# Reshaping a helical minibinder against a bacterial NIPSNAP domain

The starting design was a 79-residue helical minibinder that laid its first helix across both the helices and the strands of its target, a bacterial NIPSNAP domain-containing protein.

Target sequence: MYVIREVLNCKPGKVRQMVEKFRSISTVLKEMGQEPLRVLTDVTGEPYWTIVAEARVEKIDDFFAMEQNLMTNETLRKTMADYHDLVDRGRREIYRLES

Starting binder: GINLEDLSDDEREEVLIRLAQLSHYYMFFIFGNMLDPKNYELSKKDRKKFKKEVKKHEDISDEEFDELLDLLQEVLRSQ

Structure prediction before any mutation:
């Protein structure tokens, strides 16, 4: 099982808008019978204005299937259209779940 | 080129993990530019723009990028 983390460094004051976008993604995932994302924001460690969204998948294939479904969802395409105005940079981290 | 159907289950998973790194950038590039590429295939113009964006964050050659992107687009089409 894998944990896939999206770590997005948002522009100052923009993290709340990104939280709402990831909540919308979780609503769509839930409608598809999947677990919602775990959404986190910085307290320490990462810079200010950081959002983390985690997904759990058994196989990497399952992640690509989820990603394809999200990319073709019209509501999410509209919701994510202004992402460039909110985020400076991001990365994806992949961990194997050991327990 | 790599053909995913010829790989063992373990080899396929390793390739998919590498592609998952690239798909992070691809997904946000699609969303952020309001693109709807036919069969997930970026236009020549958008491919160049996407390559520049990825190379800001990853140490990847042009040849490696082109190979991985072709493979990613094929994976997304097969889902």

All structures and changes in binding described here came from computer prediction, with nothing measured at the bench.

Along helix 1, the binder's L16, L19 and A20 gathered around target F64, while S23 and H24 made hydrogen bonds near the target's strands. Farther along, binder F28 and F31 met a hydrophobic patch around target M80. A loop followed, and helix 3 returned to target F64 and M71. Each round made substitutions in the template, the best design up to that point.

## Helix 1 and the edge of the strands

Round 1 paired A20S with F28Q and was predicted to be deleterious. Binder A20 had rested against target F64, and F28 against target L8, M80 and Y83. The variant could not be placed reliably. Both substitutions put polar groups on greasy surfaces, a plausible cost, though their effects could not be separated.

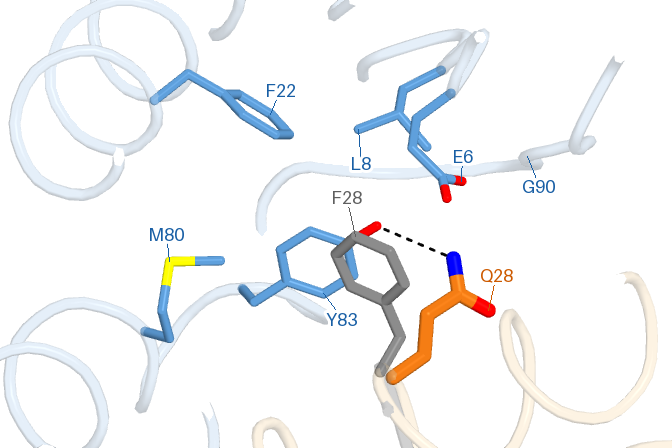
F28Q near target L8, M80 and Y83, with the old side chain in gray, the new one in orange and target residues in blue. Only one of the repeated predictions is pictured each time, with dashes for its possible hydrogen bonds; only those that persist from model to model count as bonds in the text.

Round 2 combined L19V and H57Q, which came out ahead in the prediction. The smaller valine kept the contact with target F64. On helix 2, histidine had only grazed target R89, and glutamine grazed R89 and G90. Such small shifts did not explain the gain or show which substitution supplied it. Both entered the template.

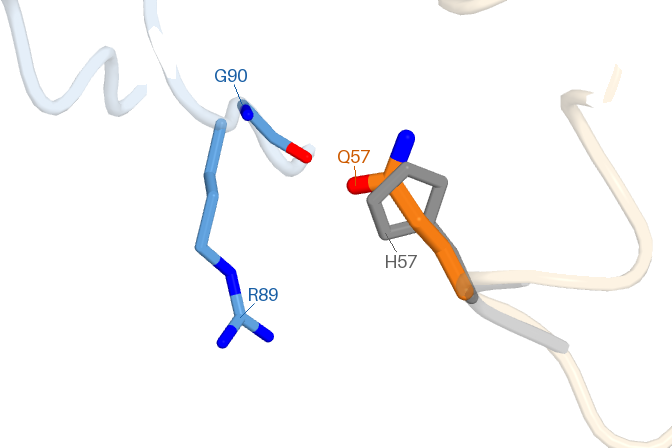
H57Q beside target R89 and G90.

In round 3, A20Y underperformed in silico. Alanine had touched target F64 while its backbone hydrogen-bonded to target R92. With tyrosine, the binding position became uncertain, perhaps because a broad, rigid ring could not fit between the target's helix and strands.

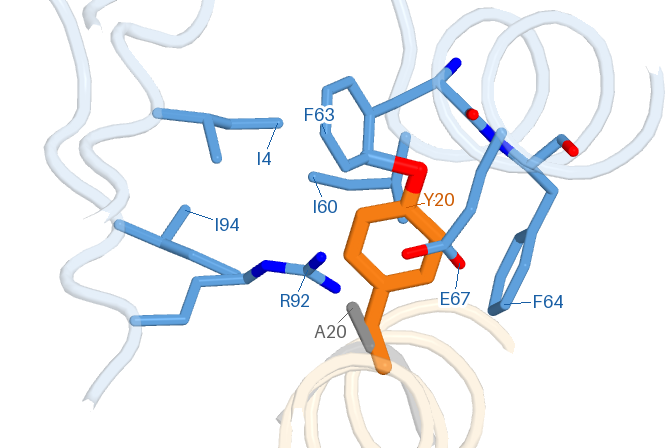
A20Y among target I4, I60, F63, F64 and R92.

Round 4 tried V19L with F28L and came out behind in the prediction, with no dependable arrangement of the complex. Leucine 19 simply restored the starting residue beside target F64. Leucine 28 stayed hydrophobic but gave up the ring that had lain against target M80 and Y83, so shape may have mattered as well as greasiness.

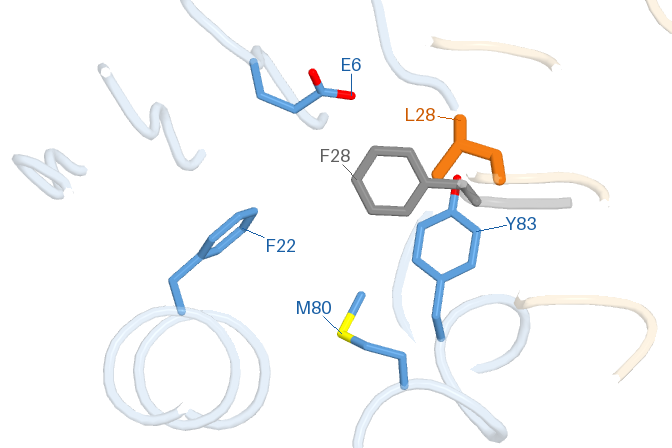
F28L near target M80 and Y83.

V19G and H24D, in round 5, were predicted to be deleterious. Glycine removed the side chain touching target F64 and tends to loosen helices. Histidine had hydrogen-bonded to target E6 and lain along G90, R91 and R92, whereas aspartate could be repelled by E6. Either change might explain why the model found no convincing fit.

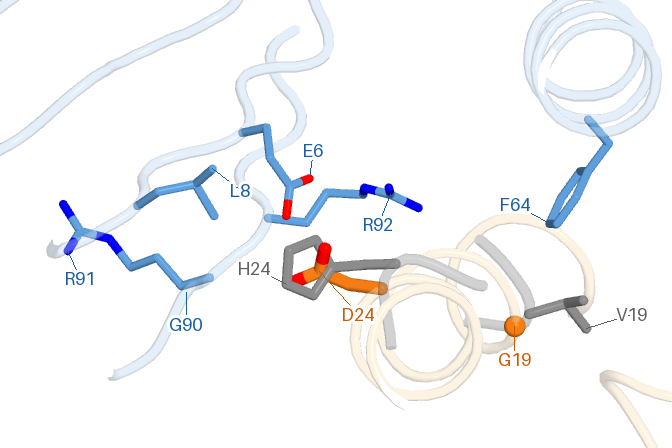
H24D and V19G with target E6, F64, G90, R91 and R92.

Round 6 made Q57F alone, and it underperformed in silico. Glutamine had only brushed target R89 and G90, yet phenylalanine left the whole placement in doubt. A hydrophobic ring may suit this polar edge poorly, but such faint contacts offered little explanation.

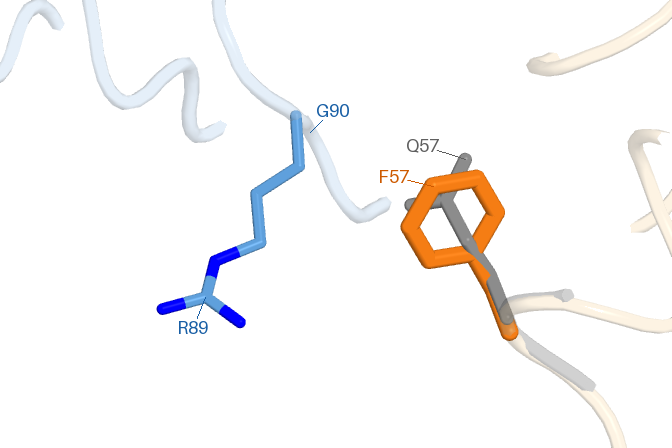
Q57F next to target R89 and G90.

## The hydrophobic surface and its polar borders

Round 7 joined F28L to L76I on helix 3, and the pair came out behind in the prediction. The binder lost its ring against target M80 and Y83, the leucine touching target M71 changed shape, and no reliable complex emerged. F28L had now appeared in two losing pairs, which cast suspicion on it without isolating it.

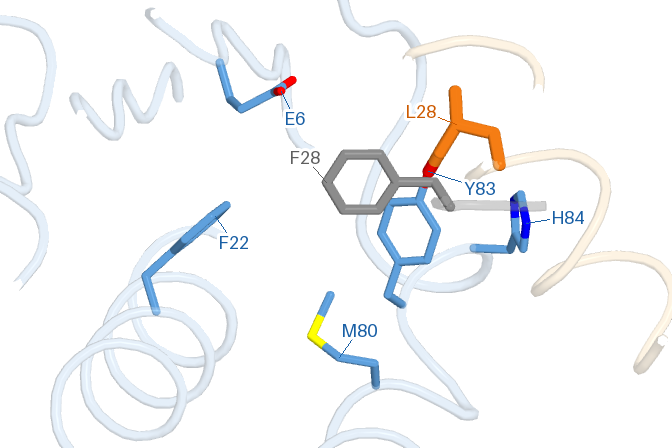
F28L with target F22, M80, Y83 and H84.

Round 8, V19T with Q21E, was predicted to be neutral. Threonine, shaped much like valine, maintained the contact with target F64. Glutamate skimmed target R92, as glutamine had, and also I94, but formed no salt bridge. The template stayed as it was.

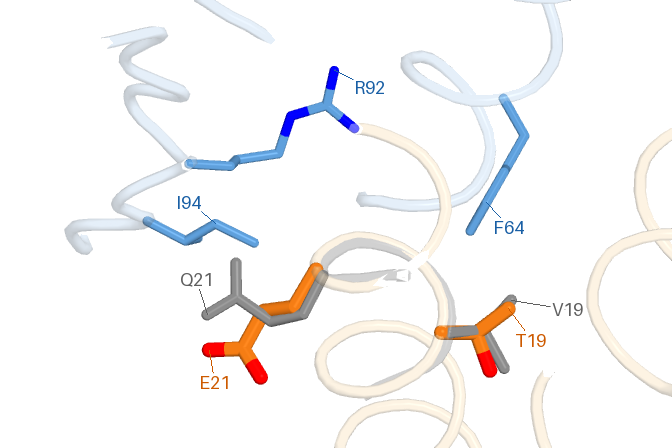
V19T and Q21E near target F64, R92 and I94.

Q57Y followed in round 9 and underperformed in silico. Where glutamine had hardly reached the target, tyrosine leaned on R89 and hydrogen-bonded to the backbone of D88. Binder P37 also gained contact with target M71 and T72. The added contacts did not account for the result, a reminder that touching more need not mean a better prediction.

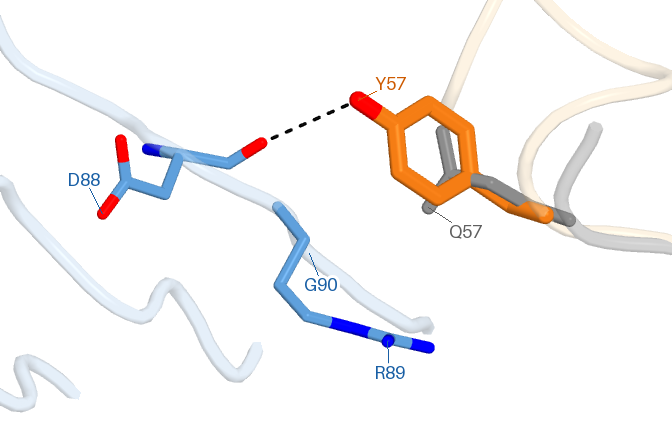
Q57Y beside target D88, R89 and G90.

Round 10 brought V19Y and L35I, a combination predicted to be deleterious that left the binder without a trustworthy position. Tyrosine may have crowded target F64, where valine had fitted. In the loop, L35 had hydrogen-bonded through its backbone to target R77, and isoleucine's branching close to the backbone could have disturbed that geometry.

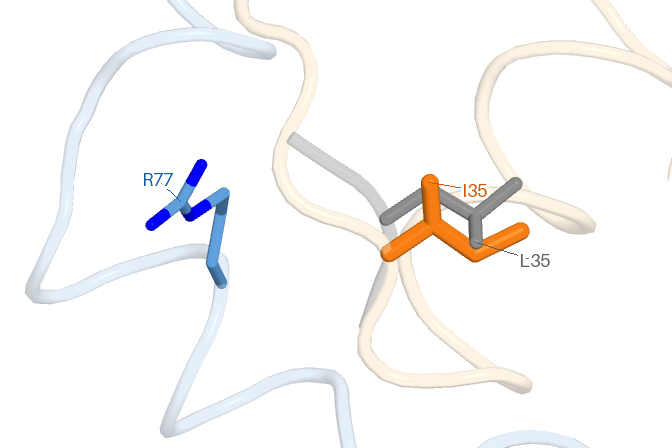
L35I next to target R77.

In round 11, A20R with Y25S came out far behind in the prediction. The model could not settle on a complex. Binder Y25 had only grazed target G90, while A20 sat against target F64 and R92. Forcing a positive charge in beside that arginine seemed the likelier problem, although Y25S was never tested alone.

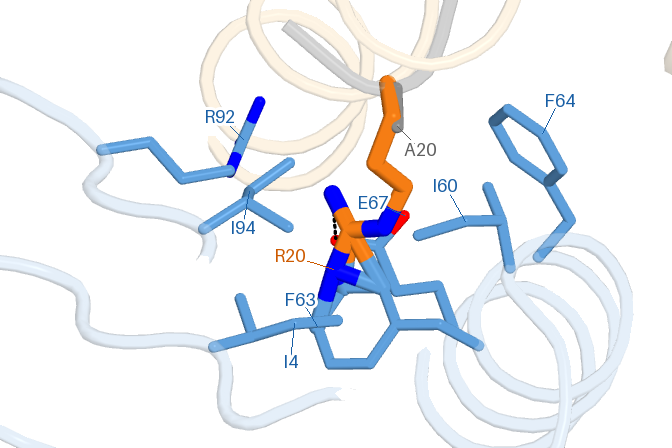
A20R among target I60, F63, F64, E67 and R92.

Round 12 coupled V19E with A20M and proved neutral in silico. Methionine reached beyond alanine's contacts to target I4, I60, F63 and I94, keeping the backbone hydrogen bond to R92. Position 20 could therefore hold a longer side chain, perhaps provided it was flexible and nonpolar. Meanwhile, glutamate 19 nearly lost touch with target F64, and binder L72 let go of it. Gains and losses may have cancelled, and neither substitution was kept.

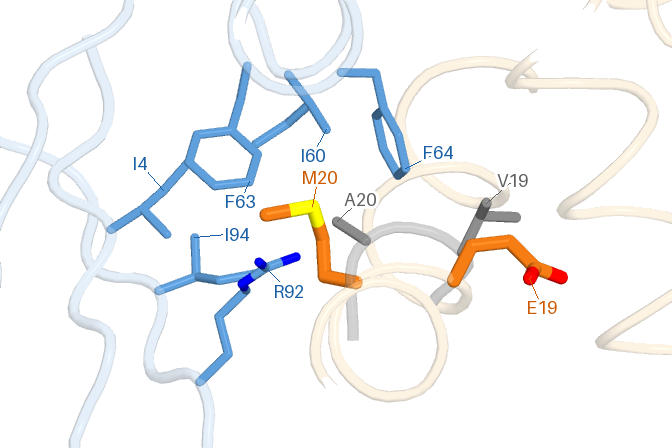
A20M and V19E with target I4, I60, F63, F64, R92 and I94.

## Around the target's F64 helix

Round 13 introduced S23E and L76Y, which together were predicted to be beneficial. Serine had hydrogen-bonded to target E67 and R92. Glutamate formed a salt bridge with R92 and lay against F64 and E67, despite sharing the latter's charge. Tyrosine 76 extended leucine's contact with target M71 to F64 and Q68, and its backbone hydrogen-bonded to Q68. Either the charge pairing or the wider coverage could have helped, and both substitutions were carried forward.

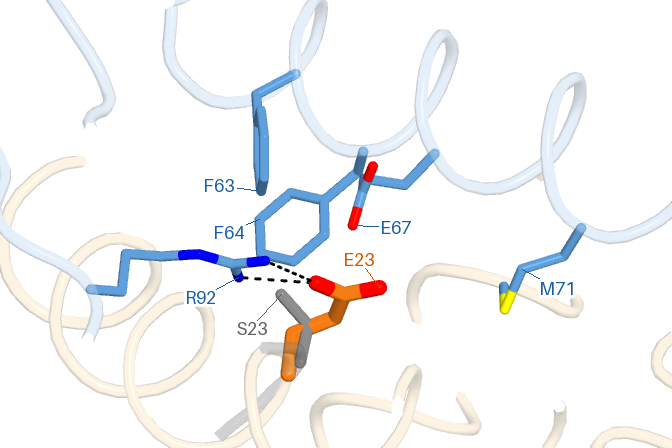
S23E near target F64, E67 and R92.

With E23H and H24K, round 14 underperformed by a wide margin in silico. The pair removed the acid that bridged to target R92 and the histidine that bonded to target E6, and no credible docking remained. Lysine might have paired with E6, but it also brought positive charge toward target R91 and R92, without histidine's flat shape.

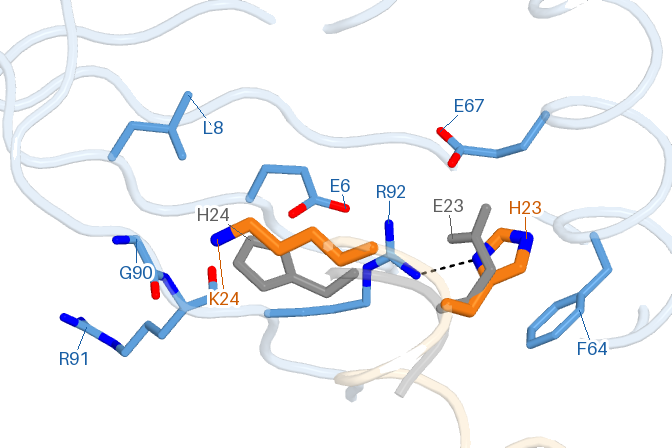
H24K and E23H with target E6, E67, G90, R91 and R92.

Round 15 tested Q57V, which came out behind in the prediction. Glutamine's light touch on target R89 and G90 gave way to no consistent contact. Elsewhere, binder Y26 and F31 lost target M71, and M27 lost target E67. This suggested that position 57 influenced how helix 1 sat, though the route was unclear.

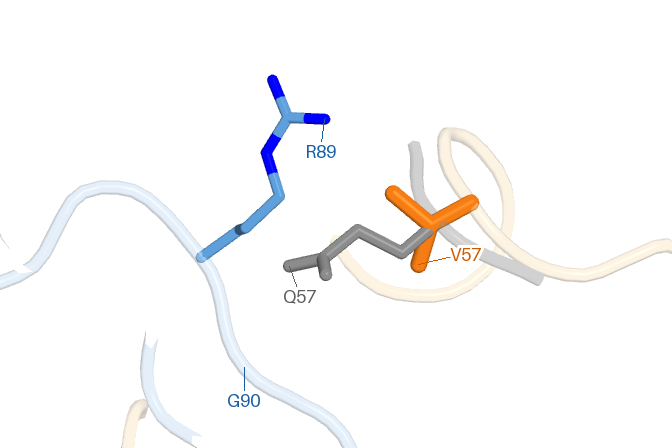
Q57V near target R89 and G90.

In round 16, V75Y strongly outperformed the template in silico. Valine had touched only target F64. Tyrosine kept that contact and added a hydrogen bond to target D61, while binder H24 gained one to the backbone of target R91. A ring with a polar tip seemed well matched to an aromatic surface bordered by an acid. The gain belonged to this single substitution, which joined the template.

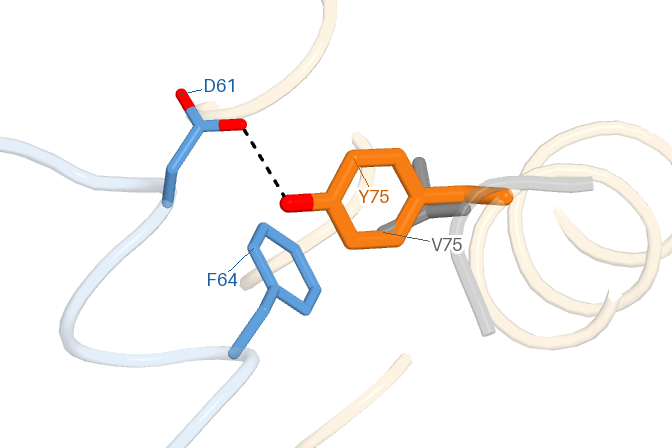
V75Y beside target D61 and F64.

## The loop after helix 1

Round 17 made M34G and D36R, with a neutral predicted effect. Glycine gave up methionine's contact with target A81 and only brushed R77. Arginine stayed against R77, as aspartate had, and formed a salt bridge with target E74. Repulsion from R77 and the lost A81 contact may have offset that bridge. The template was unchanged.

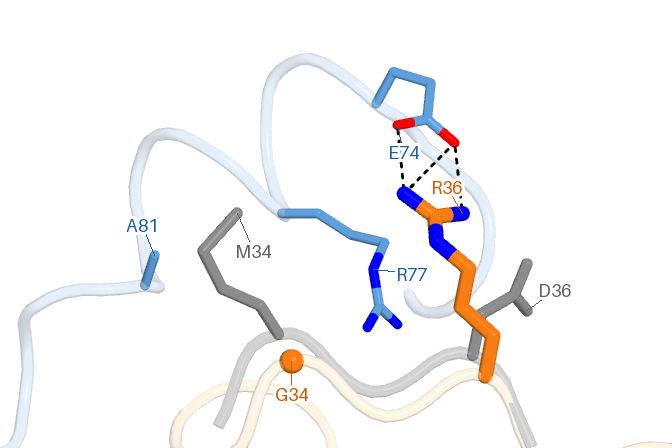
D36R and M34G with target E74, R77 and A81.

## The whole interface

The best design was the template from round 16, carrying L19V, S23E, H57Q, V75Y and L76Y. It came out far ahead of the start in the prediction, with a confidently modelled interface.

Final binder: GINLEDLSDDEREEVLIRVAQLEHYYMFFIFGNMLDPKNYELSKKDRKKFKKEVKKQEDISDEEFDELLDLLQEYYRSQ

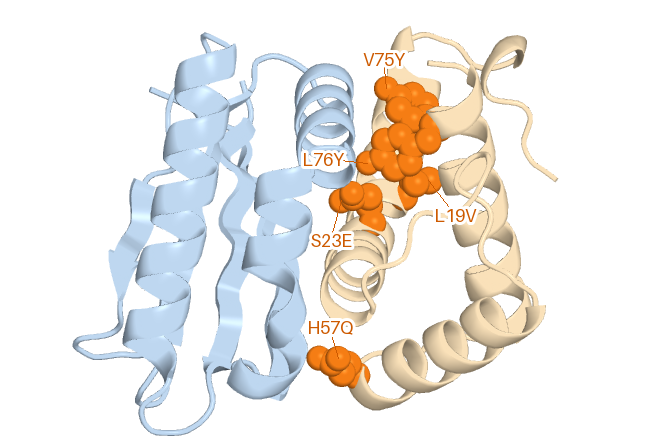
The final complex, with the target in pale blue, the binder in pale orange and side chains that differ from the start as orange spheres.

The predictions favored a binder that surrounded target F64 with nonpolar surface, here from L16, V19, A20, L72, Y75 and Y76. The clearest single gain was tyrosine 75, which also reached target D61. Position 19 suited a compact valine or threonine. Position 20 accepted alanine or, in a neutral pair, methionine, but tyrosine was disfavored, as were pairs containing serine or arginine.

Toward the strands, the favored design offered glutamate 23 to target R92 and histidine 24 to target E6. It kept phenylalanines 28 and 31 against target M80. Every variant replacing F28 or H24 fell behind, though always with a second substitution present. At position 57, the predictions preferred polar glutamine and argued against phenylalanine, tyrosine and valine, however marginal that site looked.